# Nanobody design against a histidine kinase domain protein

The target is a signal transduction histidine kinase dimerisation/phosphoacceptor domain-containing protein from unclassified Acidobacteriota, possibly just one domain of it.

Target sequence: MAPEAGSRPPQAPPDLGPDLSQAFHRLNNQLGVILANAELLEARLSDDTQRARAGLVVSGALDAISAVQELRRLIVISVPPAR

Starting nanobody, numbered sequentially like the target: QVQLVESGGGSVQAGGSLRLSCAASGRTSEIYMWAWFRQAPGKERENVAVILRRGGRTYYAESVKGRFTISRDNAKNTVYLQMNSLKPEDTAVYYCAAADPYSTGNTLEELIKYWGQGTQVTVSS

Predicted structure:
Amino acid sequence: MAPEAGSRPPQAPPDLGPDLSQAFHRLNNQLGVILANAELLEARLSDDTQRARAGLVVSGALDAISAVQELRRLIVISVPPAR
Amino acid sequence: QVQLVESGGGSVQAGGSLRLSCAASGRTSEIYMWAWFRQAPGKERENVAVILRRGGRTYYAESVKGRFTISRDNAKNTVYLQMNSLKPEDTAVYYCAAADPYSTGNTLEELIKYWGQGTQVTVSS
Repeated sequence: MAPEAGSRPPQAPPDLGPDLSQAFHRLNNQLGVILANAELLEARLSDDTQRARAGLVVSGALDAISAVQELRRLIVISVPPAR
Repeated sequence: QVQLVESGGGSVQAGGSLRLSCAASGRTSEIYMWAWFRQAPGKERENVAVILRRGGRTYYAESVKGRFTISRDNAKNTVYLQMNSLKPEDTAVYYCAAADPYSTGNTLEELIKYWGQGTQVTVSS
């Protein structure tokens, strides 16, 4: 009698559902728009204090983009595989 | 008054690489944001990558992150898009784009003031 093959193929990695995927796309798009506008504003400002404030907005937007990417990763690894 | 001219498009097999170039001329000192957009047949144009003038800050669409790299050569007024590990889904017309400090908008595309003519990239299986 031949040995049985494994009972099932490897399961695909889990994926975000369409609602979560859309929410991340919207969030990333808005952070990108915030970043771009803040960078363009920083380029226009001549006052040192106002330029520094715009620079902090740029840095905050970059950090938020990184945090969103980490949140996406954490949600993906926390969701049980779909059947 | 800025003109953008793309080059480097072509055909490549899946898994291959291409490097796109975008040469800028005219009043290039006013460019503060460079971007690459792409449009596949029957789809809306989408942002692929952005590079900002100060600090060389970059960001990428999720679908290309880790595979594509945007960079800039200030001496040549040229922006590049290095595309590695290409997939058939990357097939599109690629556009170079630029914004100046007066640009405002609610989307990355709305910020763009200057567009190139586009260069075709075709990735075959």

All structures and binding effects here are computed predictions, not measurements.

## Step 1

Binder CDR3 residues D100, S103 and L111 all graze target L40. What does D100R+S103A+L111Y do?

The combination is predicted to be deleterious. The complex cannot be modelled reliably, and no single change can be blamed.

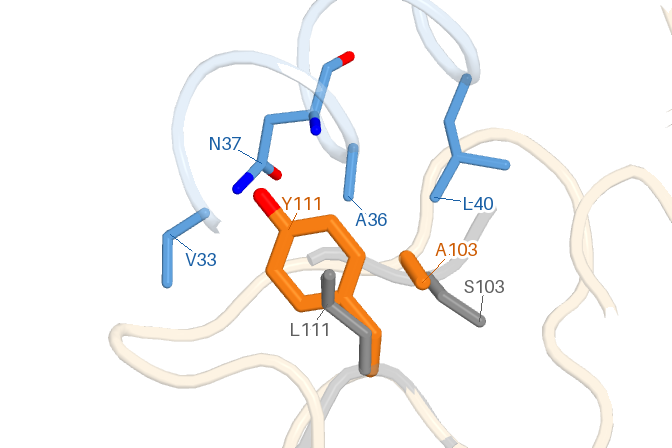
L111Y and S103A overlaid on the earlier pose, with old side chains gray, new ones orange and target V33, A36, N37 and L40 blue. Dashes in these pictures mark polar contacts in a single prediction; some don't hold up in repeat predictions, and the text doesn't count them.

## Step 2

In CDR2, binder L52 rests against target L35 and E39. How does L52R fare?

Computed binding goes down, and the pose becomes uncertain. Arginine could in principle pair with E39, but its charge may be unwelcome beside nonpolar L35.

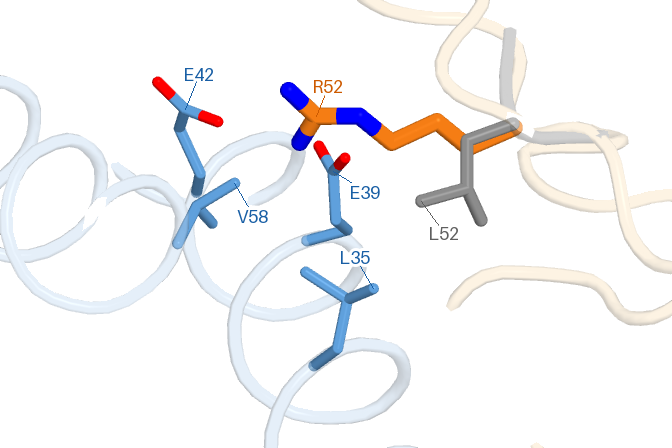
L52R overlaid on the earlier pose, with target L35, E39, E42 and V58.

## Step 3

Binder R57 forms a salt bridge with target E39 and touches V58 and L62. Binder Y59 lies against target G32 and L35, while binder G105 hydrogen-bonds through its backbone to target N37. What follows from R57F+Y59Q+G105I?

The variant is predicted to bind more weakly, with no dependable pose. Removing a charge, removing the tyrosine ring or enlarging the glycine could each contribute.

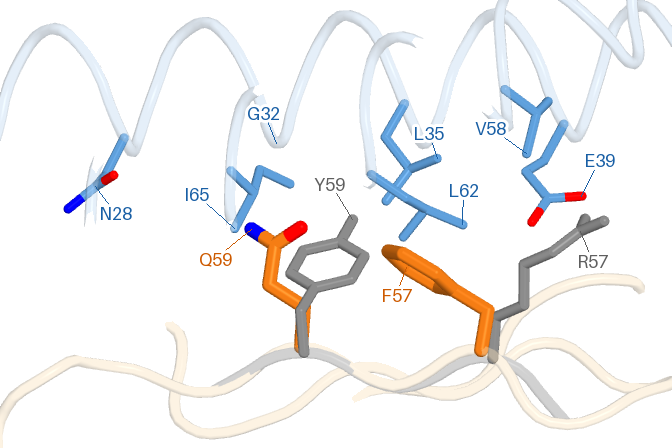
R57F and Y59Q overlaid on the earlier pose, with target residues including G32, L35, E39 and L62.

## Step 4

Binder D100 only brushes target L40. What about D100F?

This is predicted to be deleterious and leaves the binding mode unresolved. So faint a contact does not explain the loss, though aspartate may help shape CDR3.

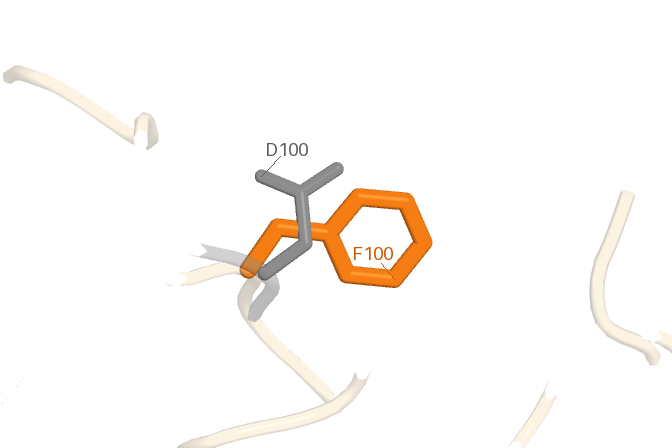
D100F overlaid on the earlier pose, with no target residue close enough to draw.

## Step 5

Binder T107, in CDR3, makes glancing contact with target V33. What is the effect of T107I?

Computed binding drops, and the nanobody cannot be placed with confidence. Isoleucine would seem to suit a valine neighbour, so the contacts offer no explanation.

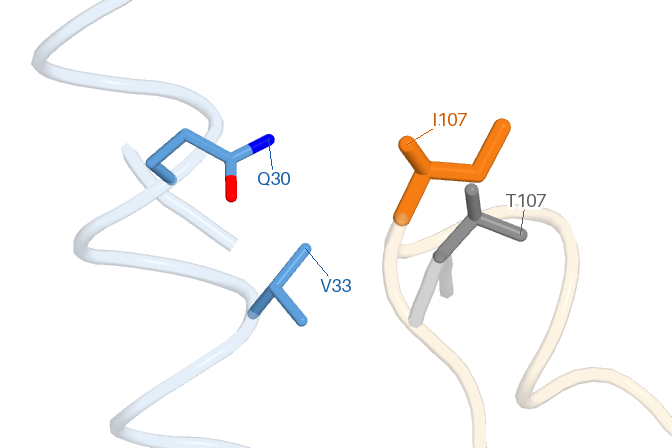
T107I with target Q30 and V33.

## Step 6

Binder L111 lightly touches target A36, N37 and L40. How does L111V compare?

It is predicted to be neutral and is not kept. Valine still grazes N37 and L40, while binder M33, E62 and L108 gain contact with target A36, R72 and G32, respectively. Position 111 appears peripheral enough to tolerate a shorter side chain.

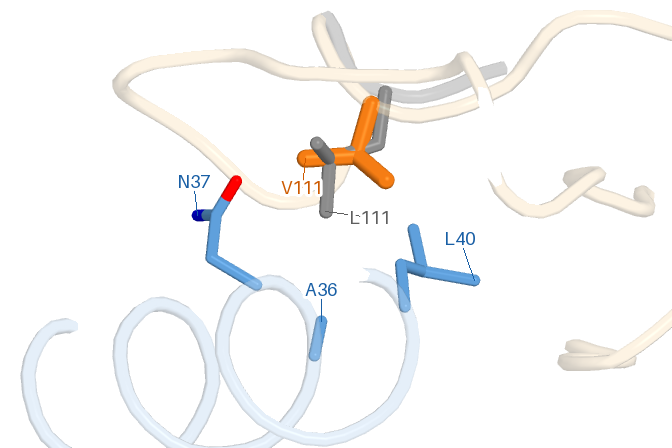
L111V with target A36, N37 and L40.

## Step 7

Binder P101, in CDR3, sits against target A43 and R44. What happens with P101I?

Weaker binding is predicted, without a trustworthy pose. Proline restricts the backbone and may hold the loop in a shape that isoleucine cannot maintain.

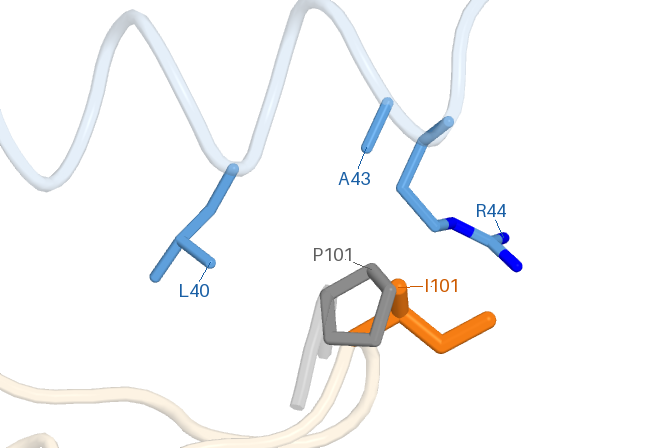
P101I overlaid on the earlier pose, with target L40, A43 and R44.

## Step 8

Binder P101 meets target A43 and R44, binder Y102 leans on R44, and the backbone of binder G105 bonds to target N37. What does P101L+Y102F+G105L bring?

The trio is predicted to be deleterious, and its placement is unclear. Replacing both proline and glycine may reshape CDR3, but the effects cannot be separated.

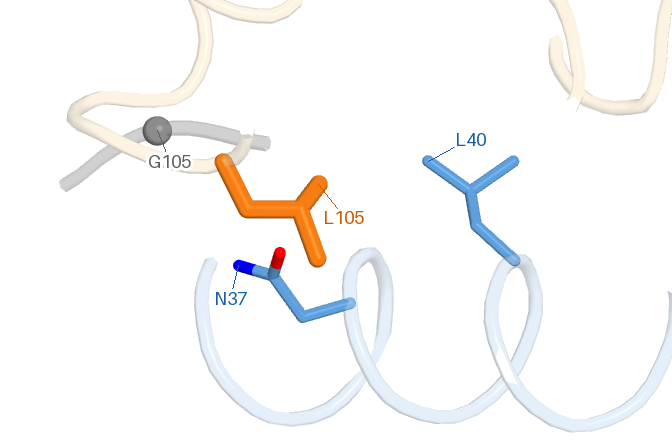
G105L overlaid on the earlier pose, with target N37 and L40.

## Step 9

In CDR3, binder L108 skims target G32, V33 and A36. How does L108M do?

Computed binding goes up, and this becomes the working design. Methionine settles against G32 and V33. Its longer, flexible side chain probably reaches this low, nonpolar stretch of helix more easily.

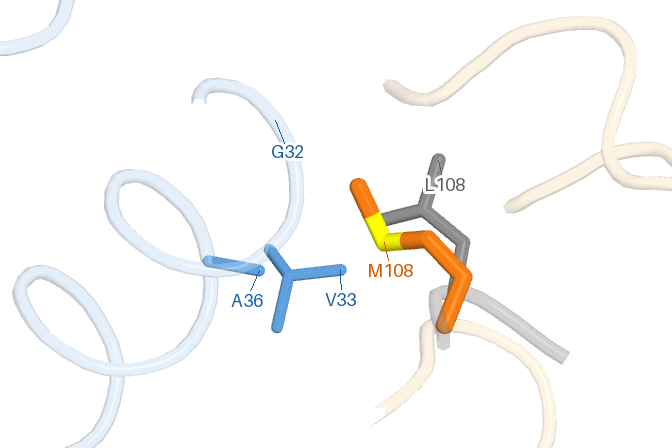
L108M with target G32, V33 and A36.

## Step 10

Binder L52 contacts target L35 and E39. What comes of L52F?

The variant is predicted to bind much more tightly, so F52 joins M108 in the working design. The ring keeps both contacts and adds target A36, while binder Y59 gains target I65. A broad, uncharged side chain seems to cover this patch better than leucine or arginine.

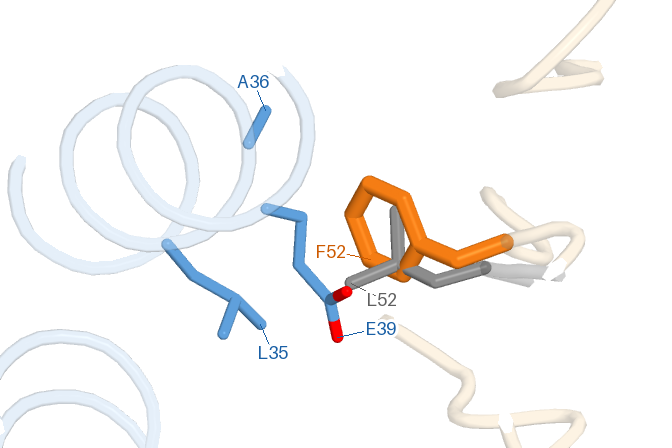
L52F with target L35, A36 and E39.

## Step 11

Binder T104, in CDR3, just reaches target N37. Does T104D matter?

Computed binding stays about level, and the working design keeps threonine. Aspartate also only grazes N37, suggesting that it finds no strong partner. Binder Y59 trades contact with target I65 for N28.

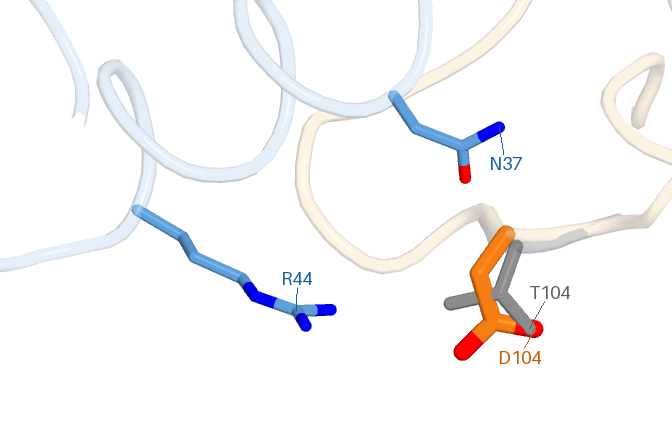
T104D with target N37 and R44.

## Step 12

Binder Y32, in CDR1, touches target A43. Binder P101 contacts target A43 and R44, and binder Y102 also meets R44. What is the result of Y32F+P101I+Y102K?

Computed binding falls sharply. F32 shifts to target L40, I101 makes a backbone hydrogen bond to R44, and K102 hardly reaches R44. Binder Y59 also loses a hydrogen bond to target N29. Lysine beside arginine may be repulsive, and P101I was unfavorable alone, but the blame cannot be divided.

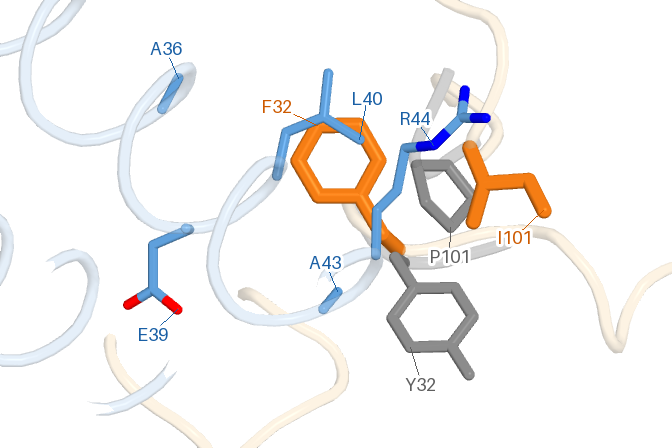
P101I and Y32F with target residues including L40, A43 and R44.

## Step 13

Binder R57 pairs with target E39 and touches V58 and L62. Binder Y102 rests on target R44, and binder T104 brushes target N37. How does R57W+Y102F+T104S perform?

It is predicted to be strongly deleterious. W57 has no salt bridge and only skims E39 and L62, while F102 and S104 preserve their contacts. Binder Y59 and K65 lose their packing against target I65 and Q69, respectively. Losing a polar partner for E39 is a plausible cause, though it is not isolated.

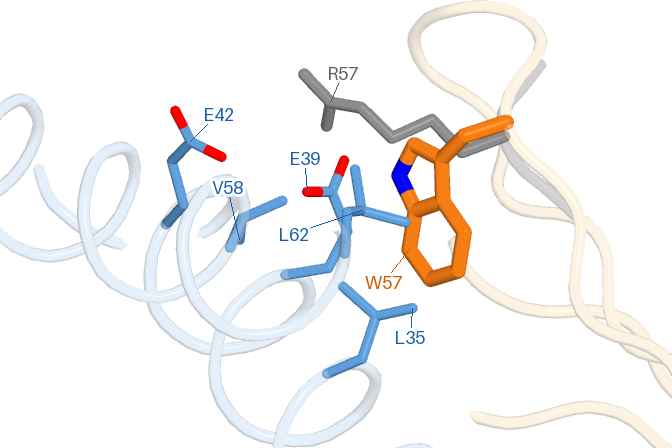
R57W with target residues including E39, V58 and L62.

## Step 14

Binder G105 uses its backbone to hydrogen-bond with target N37. What does G105R do?

The variant is predicted to bind more weakly. The hydrogen bond survives, but binder K65 loses its packing against target Q69, and binder P101 loses target A43. Adding a side chain may strain the loop and shift the nanobody.

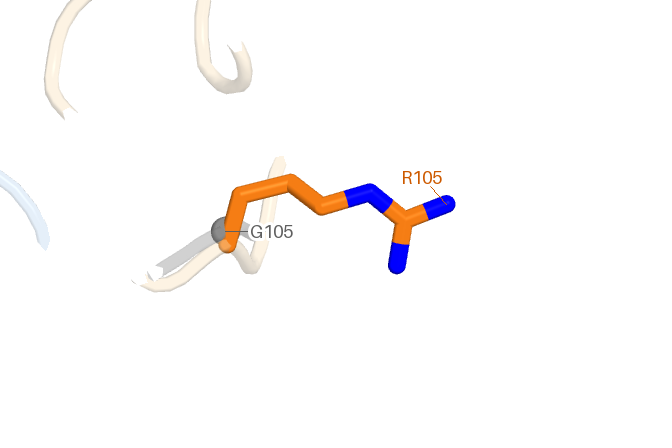
G105R, with no target residue close enough to draw.

## Step 15

Binder G55, in CDR2, has no steady target contact. Binder R57 engages target E39, V58 and L62, and binder M108 lies against target G32, V33 and A36. What about G55R+R57N+M108W?

Together they are predicted to be beneficial, and all three enter the working design. R55 forms a salt bridge with target E42 and touches V58. N57 hydrogen-bonds to E39 and retains L62. W108 covers the same patch as methionine and adds a hydrogen bond to target N29.

Binder Y59 loses its bond to N29 but gains contact with target N28. Binder R54 now touches target A43, although it also approaches the like-charged target R51. The added polar pairings may explain the gain, but no one change can take the credit.

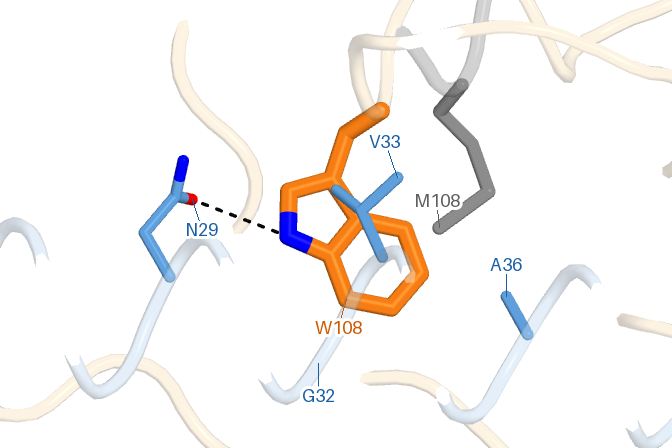
M108W with target N29, G32, V33 and A36.

## Step 16

Binder M33, in CDR1, contacts target L40. Binder F52 covers target L35, A36 and E39, and binder R55 engages target E42 and V58. What follows from M33F+F52L+R55N?

Much weaker binding is predicted, and no reliable pose emerges. Reversing the favorable L52F and removing the charge that pairs with E42 are both likely costs. The effect of M33F is unknown.

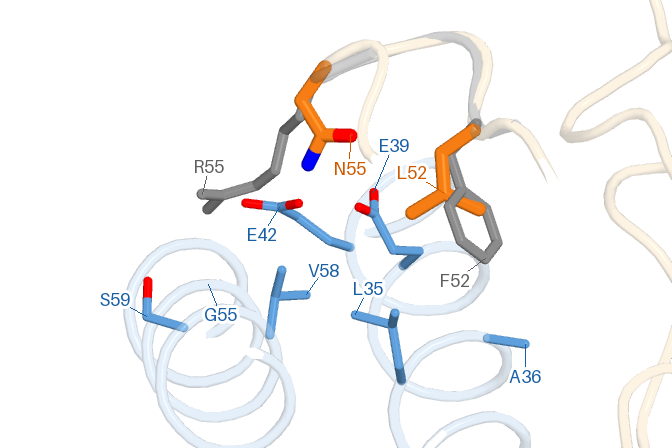
R55N and F52L overlaid on the earlier pose, with target residues including L35, A36, E39 and E42.

## Step 17

Binder L111 now grazes target V33, A36, N37 and L40. How does L111I fare?

Computed binding is essentially unchanged, so leucine stays. Isoleucine makes the same faint contacts, again suggesting that this position tolerates similar aliphatic side chains.

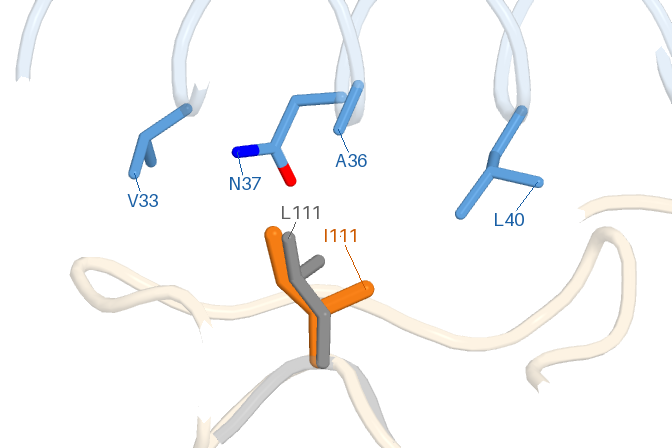
L111I with target V33, A36, N37 and L40.

## What this target wants from a binder

The best design comes from step 15 and carries L52F+G55R+R57N+L108W. It has a confidently modelled interface and is predicted to bind much more tightly than the starting nanobody.

Final sequence: QVQLVESGGGSVQAGGSLRLSCAASGRTSEIYMWAWFRQAPGKERENVAVIFRRRGNTYYAESVKGRFTISRDNAKNTVYLQMNSLKPEDTAVYYCAAADPYSTGNTWEELIKYWGQGTQVTVSS

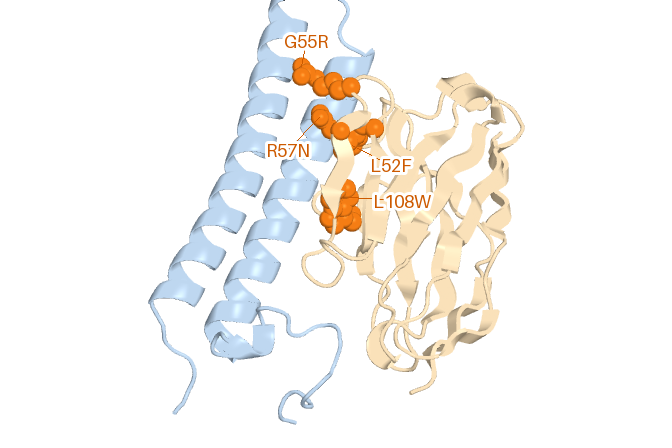
The final complex, with the target pale blue, the binder pale orange and side chains that differ from the start as orange spheres.

The predictions favor large, uncharged side chains over the target's helical patch at G32, V33, L35 and A36. Phenylalanine at binder 52 has the clearest support. At binder 108, methionine helps alone, and tryptophan helps as part of a combination.

The neighbouring acidic residues appear to want polar partners. Binder R54 and R55 form salt bridges with target E42, while binder N57 hydrogen-bonds to target E39. Binder Y59 and the framework extend the interface: Y59, Y60 and K65 bond to target N28, K65 also bonds to target Q69, and E62 pairs with target R72.

The predictions also favor keeping binder P101 against target A43 and R44, and binder G105 by target N37. They argue against arginine at binder 52, phenylalanine at 100 and isoleucine at 107. Aromatics at binder 57 look unpromising, though they appear only in combinations. Aspartate at binder 104 and valine or isoleucine at 111 make little predicted difference.